An arginine on a helix of precorrin-2 dehydrogenase from Eubacteriales marked the site studied here. It lay among other basic residues, beside a patch of small and aliphatic side chains, and several residues of the starting minibinder gathered around it.

Target sequence: MTSNERPEETGYFPLFIDLWKKKILVAGAGNIAARRIAVLAQFGADITVVAPEISETVRELSGRSQINILCKPYEPDCCKGMYMVLAATDNRELNAKICQDGHDEGAIVNNASDKIQCDFYFPGIVKRGADVIGVNAGGSSHGRARQLRERIEKL

Starting binder, 93 residues: GPEYLPFIVYGDDDDEDDHAIFFLSEEEAREMLRIIREAEAEGLSEEEIRERAAALLREIVKRLPVSRKLLNNPKMMKRGVRLAVNDLRARYR

This is the structural model for those sequences.
């Protein structure tokens, strides 16, 4: 029996978004946040990171890229004026609130702890100068996205 | 501050915690590209070119605390070298 739920194989439609000078909030400063900040920085985004503690990795990124750091707990005002909001804290309830606050401000959101509350999938990428390949294996793959990315990296 | 090229080396899993990051300054990128071009002019194989680039990347990574994971993971180091070589060739062709 088919259900009314979206079939899993529908997947995510691929878009290449111009992030040049777009204001992006990243809430959290752990390894997930650091990876995503490093990716976004390659596209000239205006990144603000908010977290009560900033990891060494994020601090190193900020010294080598133009990233604004707010070393404090998240507050809803952080979402004002943001084009994109990424909730990547270690607190699932907080991440849900950050994403709701982002939506209330008109931002597109990604919740690292809850796929349902995402307007877009954050892909693995292969970048060679201006050439960009995004990899998405349906968001549910146990290692398939890695396998595809590795094959593409060797081309 | 000075412009740096970040590179993300993904680990063996889709786990976002399994990665390493390294950086090339403008000067480091130019030096690596010079090594690549010289090896190409000598007619060296792609593997030999990567080995020469790897020598430089090792020196760079030693000075980057956040990149030390690469020194202890030969698989990630090989991937990092490939990523850097491919990116620099594309940027400056």
């Amino acid at each position: 029996m088919t259900s009314n739920e979206r079939p899993e194989e529908t997947g995510y439609f691929p878009l290449f978004i111009d992030l040049w000078k777009k204001k992006i909030l990243v809430a959290g400063a752990g390894n997930i946040a650091a990876r995503r900040i490093a990716v976004l920085a390659q596209f000239g985004a205006d990144i603000t990171v908010v977290a009560p503690e900033i990891s060494e990795t994020v601090r190193e990124l900020s010294g080598r890229s133009q990233i604004n750091i707010l070393c404090k707990p998240y507050e809803p005002d952080c979402c004002k004026g943001m084009y994109m909001v990424l909730a990547a804290t270690d607190n699932r309830e907080l991440n849900a609130k950050i994403c709701q606050d982002g939506h209330d401000e008109g931002a597109i959101v990604n919740n690292a702890s809850d796929k349902i509350q995402c307007d877009f999938y954050f892909p693995g990428i292969v970048k060679r100068g201006a050439d960009v390949i995004g990899v998405n294996a349906g968001g549910s793959s146990h290692g398939r996205a890695r396998q595809l990315r590795e094959r593409i990296e060797k081309l | 501050g000075p412009e740096y090229l970040p590179f993300i080396v993904y680990g063996d899993d889709d786990d976002e915690d399994d990665h390493a990051i390294f950086f090339l300054s403008e000067e480091e990128a130019r030096e690596m590209l010079r090594i690549i071009r010289e090896a190409e002019a000598e007619g060296l194989s792609e593997e030999e070119i990567r080995e020469r680039a790897a020598a430089l990347l090792r020196e760079i990574v030693k000075r980057l605390p956040v990149s030390r994971k690469l020194l202890n993971n030969p698989k990630m180091m090989k991937r990092g070298v490939r990523l850097a070589v491919n990116d620099l060739r594309a940027r400056y062709r």

All structures were computed, and every change in binding came from a model judging predicted interfaces, not from measurement. A script chose the replacements, all in the binder, and each mutant was compared with its parent, the best design up to that point.

## Mutant 1

With p.Tyr4Phe and p.Asp15Glu, predicted binding was about unchanged, and the starting design remained the parent. Phe4, in the first strand, rested against target Arg64 as tyrosine had, suggesting that the hydroxyl was dispensable. Loop position 15 had no lasting target contact with either acid.

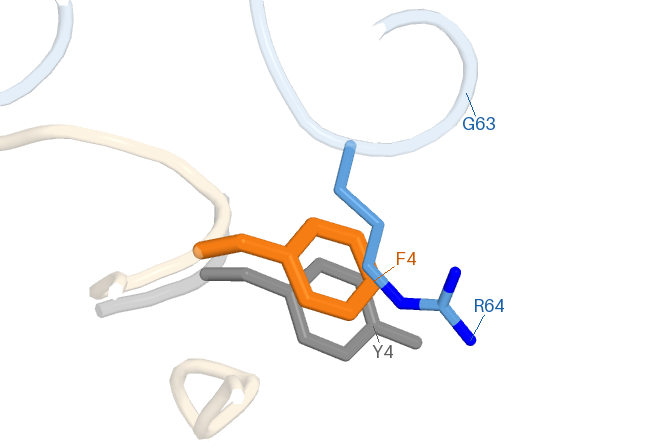
The p.Tyr4Phe replacement near target Gly63 and Arg64, with the old side chain gray, the new one orange and target residues blue. In every panel, a dashed line is a polar contact in that particular model; a bond that most other predictions lack is treated as absent in the text.

## Mutant 2

Combining p.Tyr10His, p.Phe23Ser and p.Ala90Ser was predicted to diminish binding greatly. In the parent, Tyr10 lay against target Arg35 and Arg149, Phe23 against target Leu61 and Arg64, and Ala90 against target Arg128. The mutant could not be placed reliably, so its contacts were unknown. Losing the second-strand phenyl ring was one plausible cause.

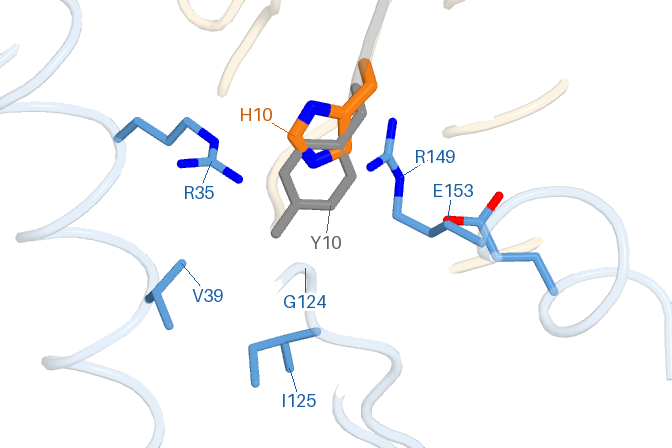
The p.Tyr10His replacement near target Arg35, Val39 and Arg149.

## Mutant 3

The mutant carrying p.Tyr10Phe, p.Glu16Arg and p.Arg79Gln was predicted to bind more weakly. Its position on the target was uncertain. The parent's Glu16 had formed a salt bridge with target Arg36, and its Arg79 another with target Glu150. Neither new residue could keep that pairing, and Arg16 probably brought positive charge to an already basic surface.

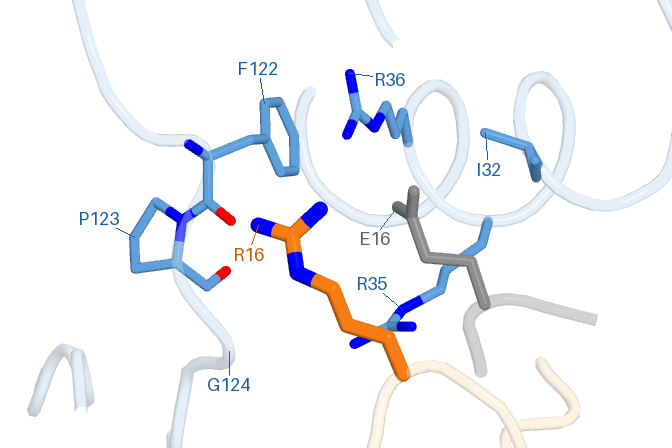
The p.Glu16Arg replacement, laid onto the parent's pose, near target Ile32, Arg35 and Arg36.

## Mutant 4

After p.Pro6Ile and p.His19Phe, the modelled interface improved greatly, and this mutant became the parent. First-strand Pro6 had touched target Gln42, whereas Ile6 reached target Leu61. Isoleucine suits both a strand and a hydrophobic neighbour, which may explain part of the gain. Phe19, in the second strand, kept histidine's contacts with target Asn31 and Arg35, and binder Asp14 gained a hydrogen bond to the backbone of target Gly143.

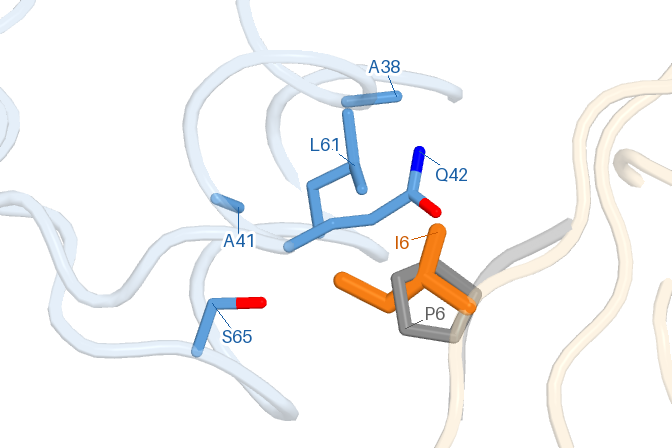
The p.Pro6Ile replacement among target Ala38, Ala41, Gln42 and Leu61.

## Mutant 5

The pair p.Gly11Ser and p.Phe23Tyr was predicted to bind worse. Tyr23 stayed against target Leu61 and Arg64 but lost phenylalanine's contact with target Glu60. Loop residue Gly11 had grazed target Arg146 and Glu150; Ser11 grazed only the arginine. The hydrogen bond from binder Asp14 also disappeared. Either the added hydroxyl on the ring or a less flexible loop could have been responsible.

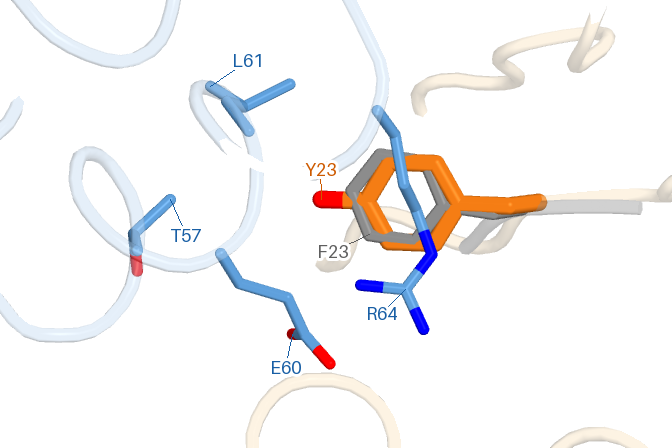
The p.Phe23Tyr replacement beside target Thr57, Glu60, Leu61 and Arg64.

## Mutant 6

With p.Asp14Trp, p.Phe19Met and p.Leu64Ile, the modelled interface deteriorated sharply. Asp14 had touched target His142, hydrogen-bonded to target Gly143 and formed a salt bridge with target Arg146. Trp14 merely leaned on that arginine, without offsetting its charge. Met19 kept target Arg35 but lost target Asn31, while binder position 64 stayed peripheral. The first two replacements therefore seemed the likelier causes.

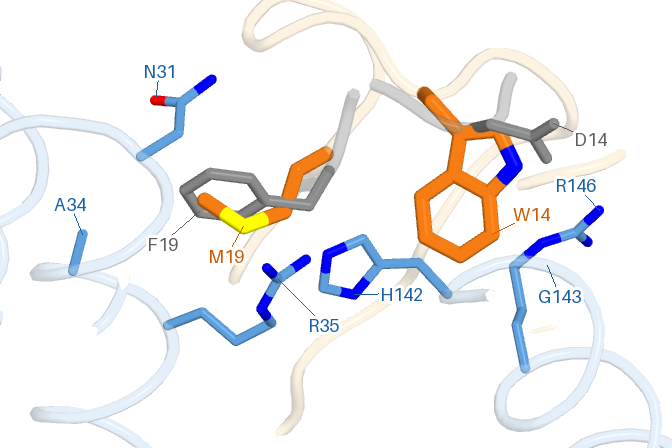
The p.Asp14Trp and p.Phe19Met replacements near target Asn31, Arg35, His142 and Arg146, with the parent laid onto the new pose.

## Mutant 7

Together, p.Ile6Ala and p.Ile21Glu were predicted to bind far more weakly, and no dependable pose emerged. Ile6 had contacted target Leu61, and second-strand Ile21 had brushed target Ala38, Thr57 and Leu61. Shrinking one side chain and charging the other probably left this largely nonpolar patch poorly matched.

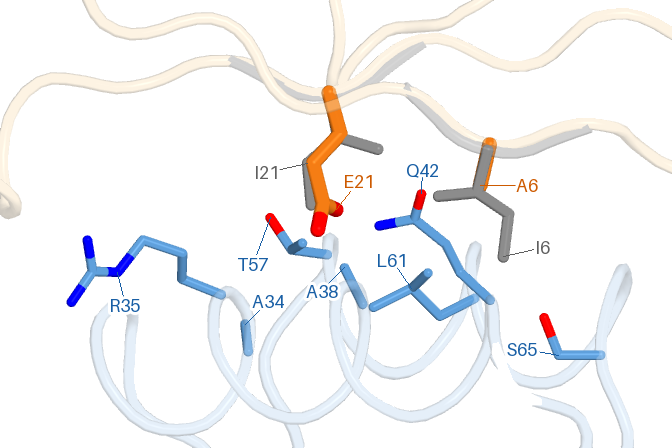
The p.Ile6Ala and p.Ile21Glu replacements, laid onto the parent's pose, near target Ala38, Thr57 and Leu61.

## Mutant 8

The set p.Tyr10Trp, p.Phe19Lys and p.Asn86Asp was predicted to bind much worse. The model found no convincing placement. Tyr10 and Phe19 had both contacted target Arg35, so a bulkier ring might have crowded it and a lysine repelled it. Asn86, in the fourth helix, had rested on target Arg128; the effect of an acid there could not be separated out.

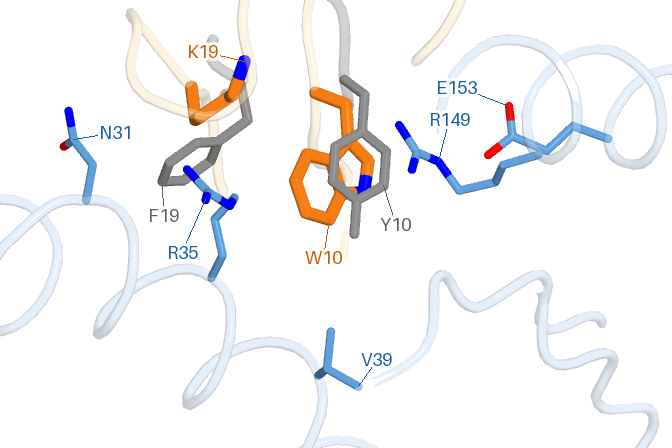
The p.Phe19Lys and p.Tyr10Trp replacements near target Asn31, Arg35 and Arg149.

## Mutant 9

Introducing p.Tyr10Asp, p.Ala20Ile and p.Leu64Gln was predicted to boost binding, and all three passed into the new parent. Where tyrosine had simply lain against target Arg35 and Arg149, Asp10 formed salt bridges with both, the likeliest source of the gain. Ile20 made no steady target contact, and binder Gln64 only skimmed target Arg64, as leucine had. Binder Phe19 added a contact with target Ala34, while binder Asp14 lost its hydrogen bond to target Gly143.

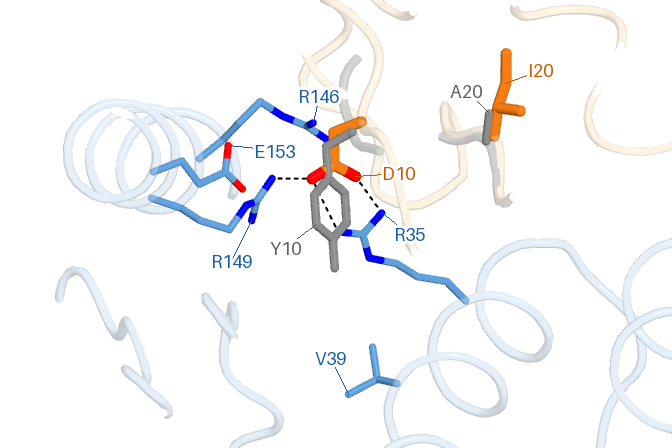
The p.Tyr10Asp and p.Ala20Ile replacements, with target Arg35, Arg146 and Arg149.

## Mutant 10

With p.Leu5Ile, p.Ile21Val and p.Ser67Ala, the design was predicted to bind more tightly and took over as parent. Val21 kept target Thr57 but lost target Leu61, and positions 5 and 67 had no persistent target contact before or after. Binder Ile6 gained target Ala41, and binder Pro65 took over from Val66 against target Glu60. These small shifts did not clearly explain the improvement.

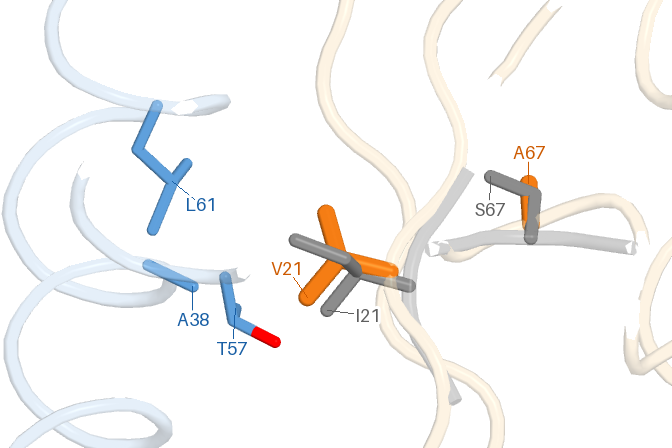
The p.Ile21Val and p.Ser67Ala replacements, with target Ala38, Thr57 and Leu61.

## Mutant 11

The modelled interface deteriorated greatly with p.Ile6Pro, p.Gly11Leu and p.Val66Pro. Ile6 had contacted target Ala41, Gln42 and Leu61, with a backbone hydrogen bond to Gln42. Proline, which lacks a backbone NH, kept only a packing contact with Gln42. Leu11 lost glycine's backbone hydrogen bond to target Arg146. Third-helix Pro66 kept target Glu56 and added Glu60, which binder Pro65 released. The losses at positions 6 and 11 probably mattered most.

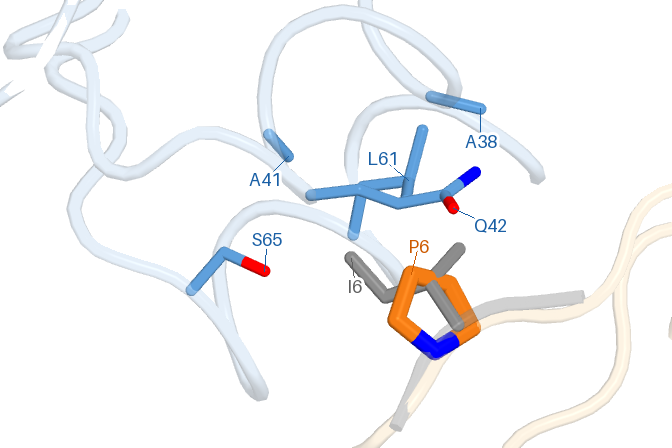
The p.Ile6Pro replacement among target Ala38, Ala41, Gln42 and Leu61.

## Mutant 12

A design bearing p.Ile6Tyr, p.Glu16Gln and p.Arg91Ser was predicted to bind far worse. The binder shifted, and Tyr6, perhaps too large for isoleucine's place, made no steady contact. Gln16 lost glutamate's contacts with target Ile32, Arg35 and Arg36, including the salt bridge. Ser91 escaped the like charge of target Lys127 but hardly reached target Gly129. Binder Tyr4 and Ile8 lost their contacts too, and a new salt bridge from binder Glu3 to target Arg64 apparently could not compensate.

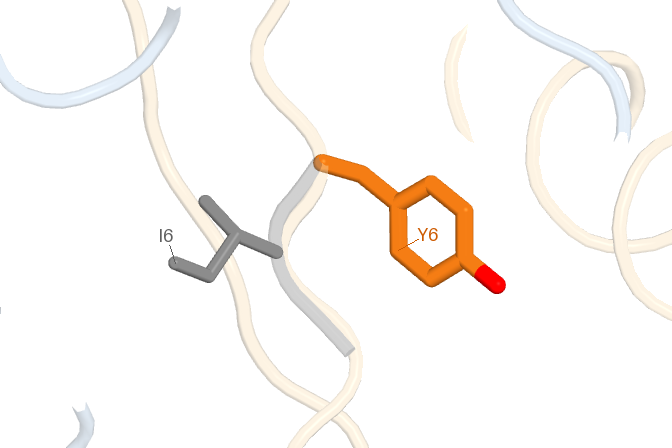
The p.Ile6Tyr replacement, with the parent laid onto the new pose and no target residue close enough to draw.

## Mutant 13

Predicted binding held roughly level with p.Asp13Ser and p.Val21Ile, so the parent was kept. Ser13 preserved the hydrogen bond to target Arg146, which used the binder's backbone and evidently did not need an acidic side chain. Ile21 touched target Ala38 instead of Thr57, suggesting that either branched residue could serve.

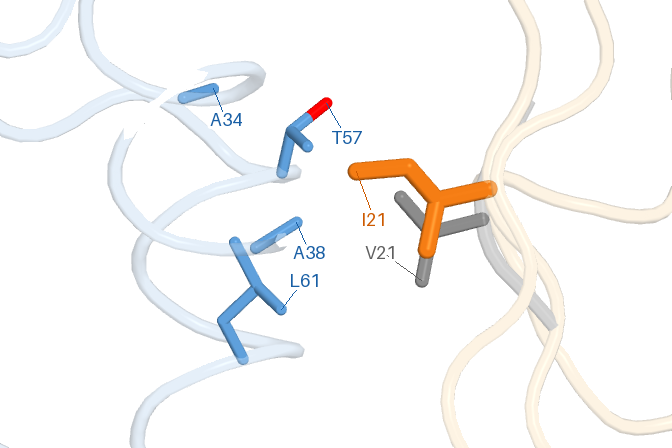
The p.Val21Ile replacement near target Ala34, Ala38, Thr57 and Leu61.

## Mutant 14

Making p.Phe23Ala and p.Asp87Tyr was predicted to diminish binding severely. Phe23 had covered target Glu60, Leu61 and Arg64, whereas Ala23 scarcely reached Arg64, and binder Ile6 lost packing against target Ala41 and Gln42. Fourth-helix Tyr87 spread over target Lys127, Arg128 and Gly129 but gave up aspartate's hydrogen bond to the Gly129 backbone. Losing the ring fitted the result of mutant 2, although neither mutant isolated it.

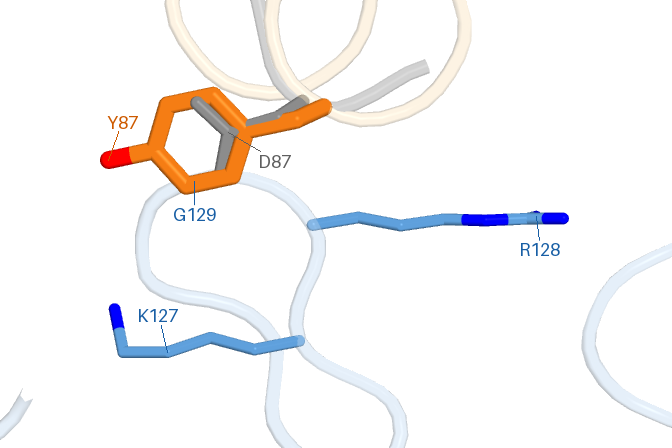
The p.Asp87Tyr replacement beside target Lys127, Arg128 and Gly129.

## Mutant 15

With p.Asp10Glu, p.Phe19Gln and p.Arg79Asp, the design was predicted to bind more weakly. The longer Glu10 formed salt bridges with target Arg35 and Arg146, rather than Arg35 and Arg149, and binder Asp13 lost its hydrogen bond to Arg146. Gln19 hydrogen-bonded to the backbone of target Asn31 but lost target Ala34. Asp79 removed a like charge near target Arg146 without finding a partner. Reduced nonpolar packing and rearranged charge pairs may both have contributed.

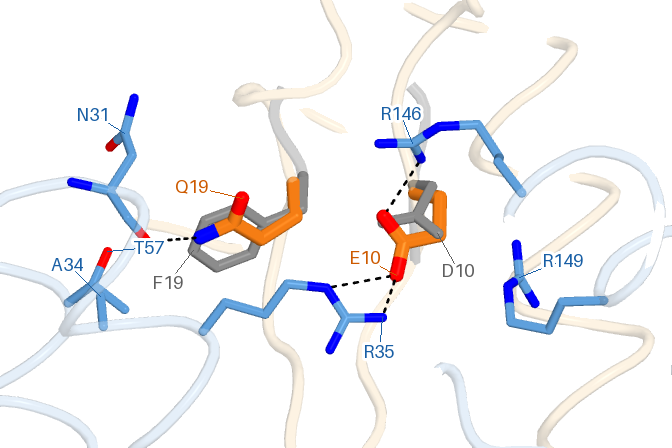
The p.Phe19Gln and p.Asp10Glu replacements near target Asn31, Ala34, Arg35, Arg146 and Arg149.

## The resulting design

Mutant 10 was the best overall, with a confidently modelled interface, and was predicted to bind far more tightly than the starting design. It accumulated the replacements of mutants 4, 9 and 10.

Final binder: GPEYIIFIVDGDDDDEDDFIVFFLSEEEAREMLRIIREAEAEGLSEEEIRERAAALLREIVKRQPVARKLLNNPKMMKRGVRLAVNDLRARYR

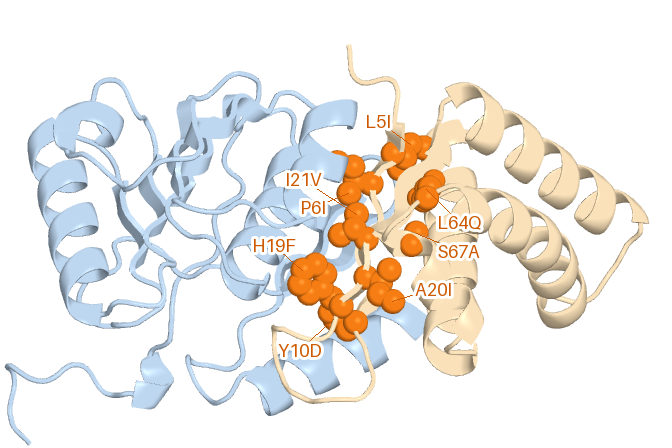
The final complex, with the target pale blue, the binder pale orange and side chains that differ from the start as orange spheres.

## What the predictions favored

The predictions favored branched, nonpolar binder residues at positions 6, 8 and 21, facing the target patch formed by Ala38, Val39, Ala41, Thr57 and Leu61. They also favored phenylalanine at binder position 19, against target Asn31, Ala34 and Arg35, and at 23, against target Glu60, Leu61 and Arg64.

The target's arginines suited acids: binder Asp10 between Arg35 and Arg149, and binder Glu16 beside Arg36. Binder Gly11, Asp14 and Asp87 also appeared worth keeping, the last for its hydrogen bond to target Gly129.

Since replacements were always tested in groups, the warnings remained inferences. Designs were predicted to fare worse with proline, alanine or tyrosine at binder position 6, a small residue at 23, an acid at 21, a side chain added at 11, or a positive charge at 16 or 19.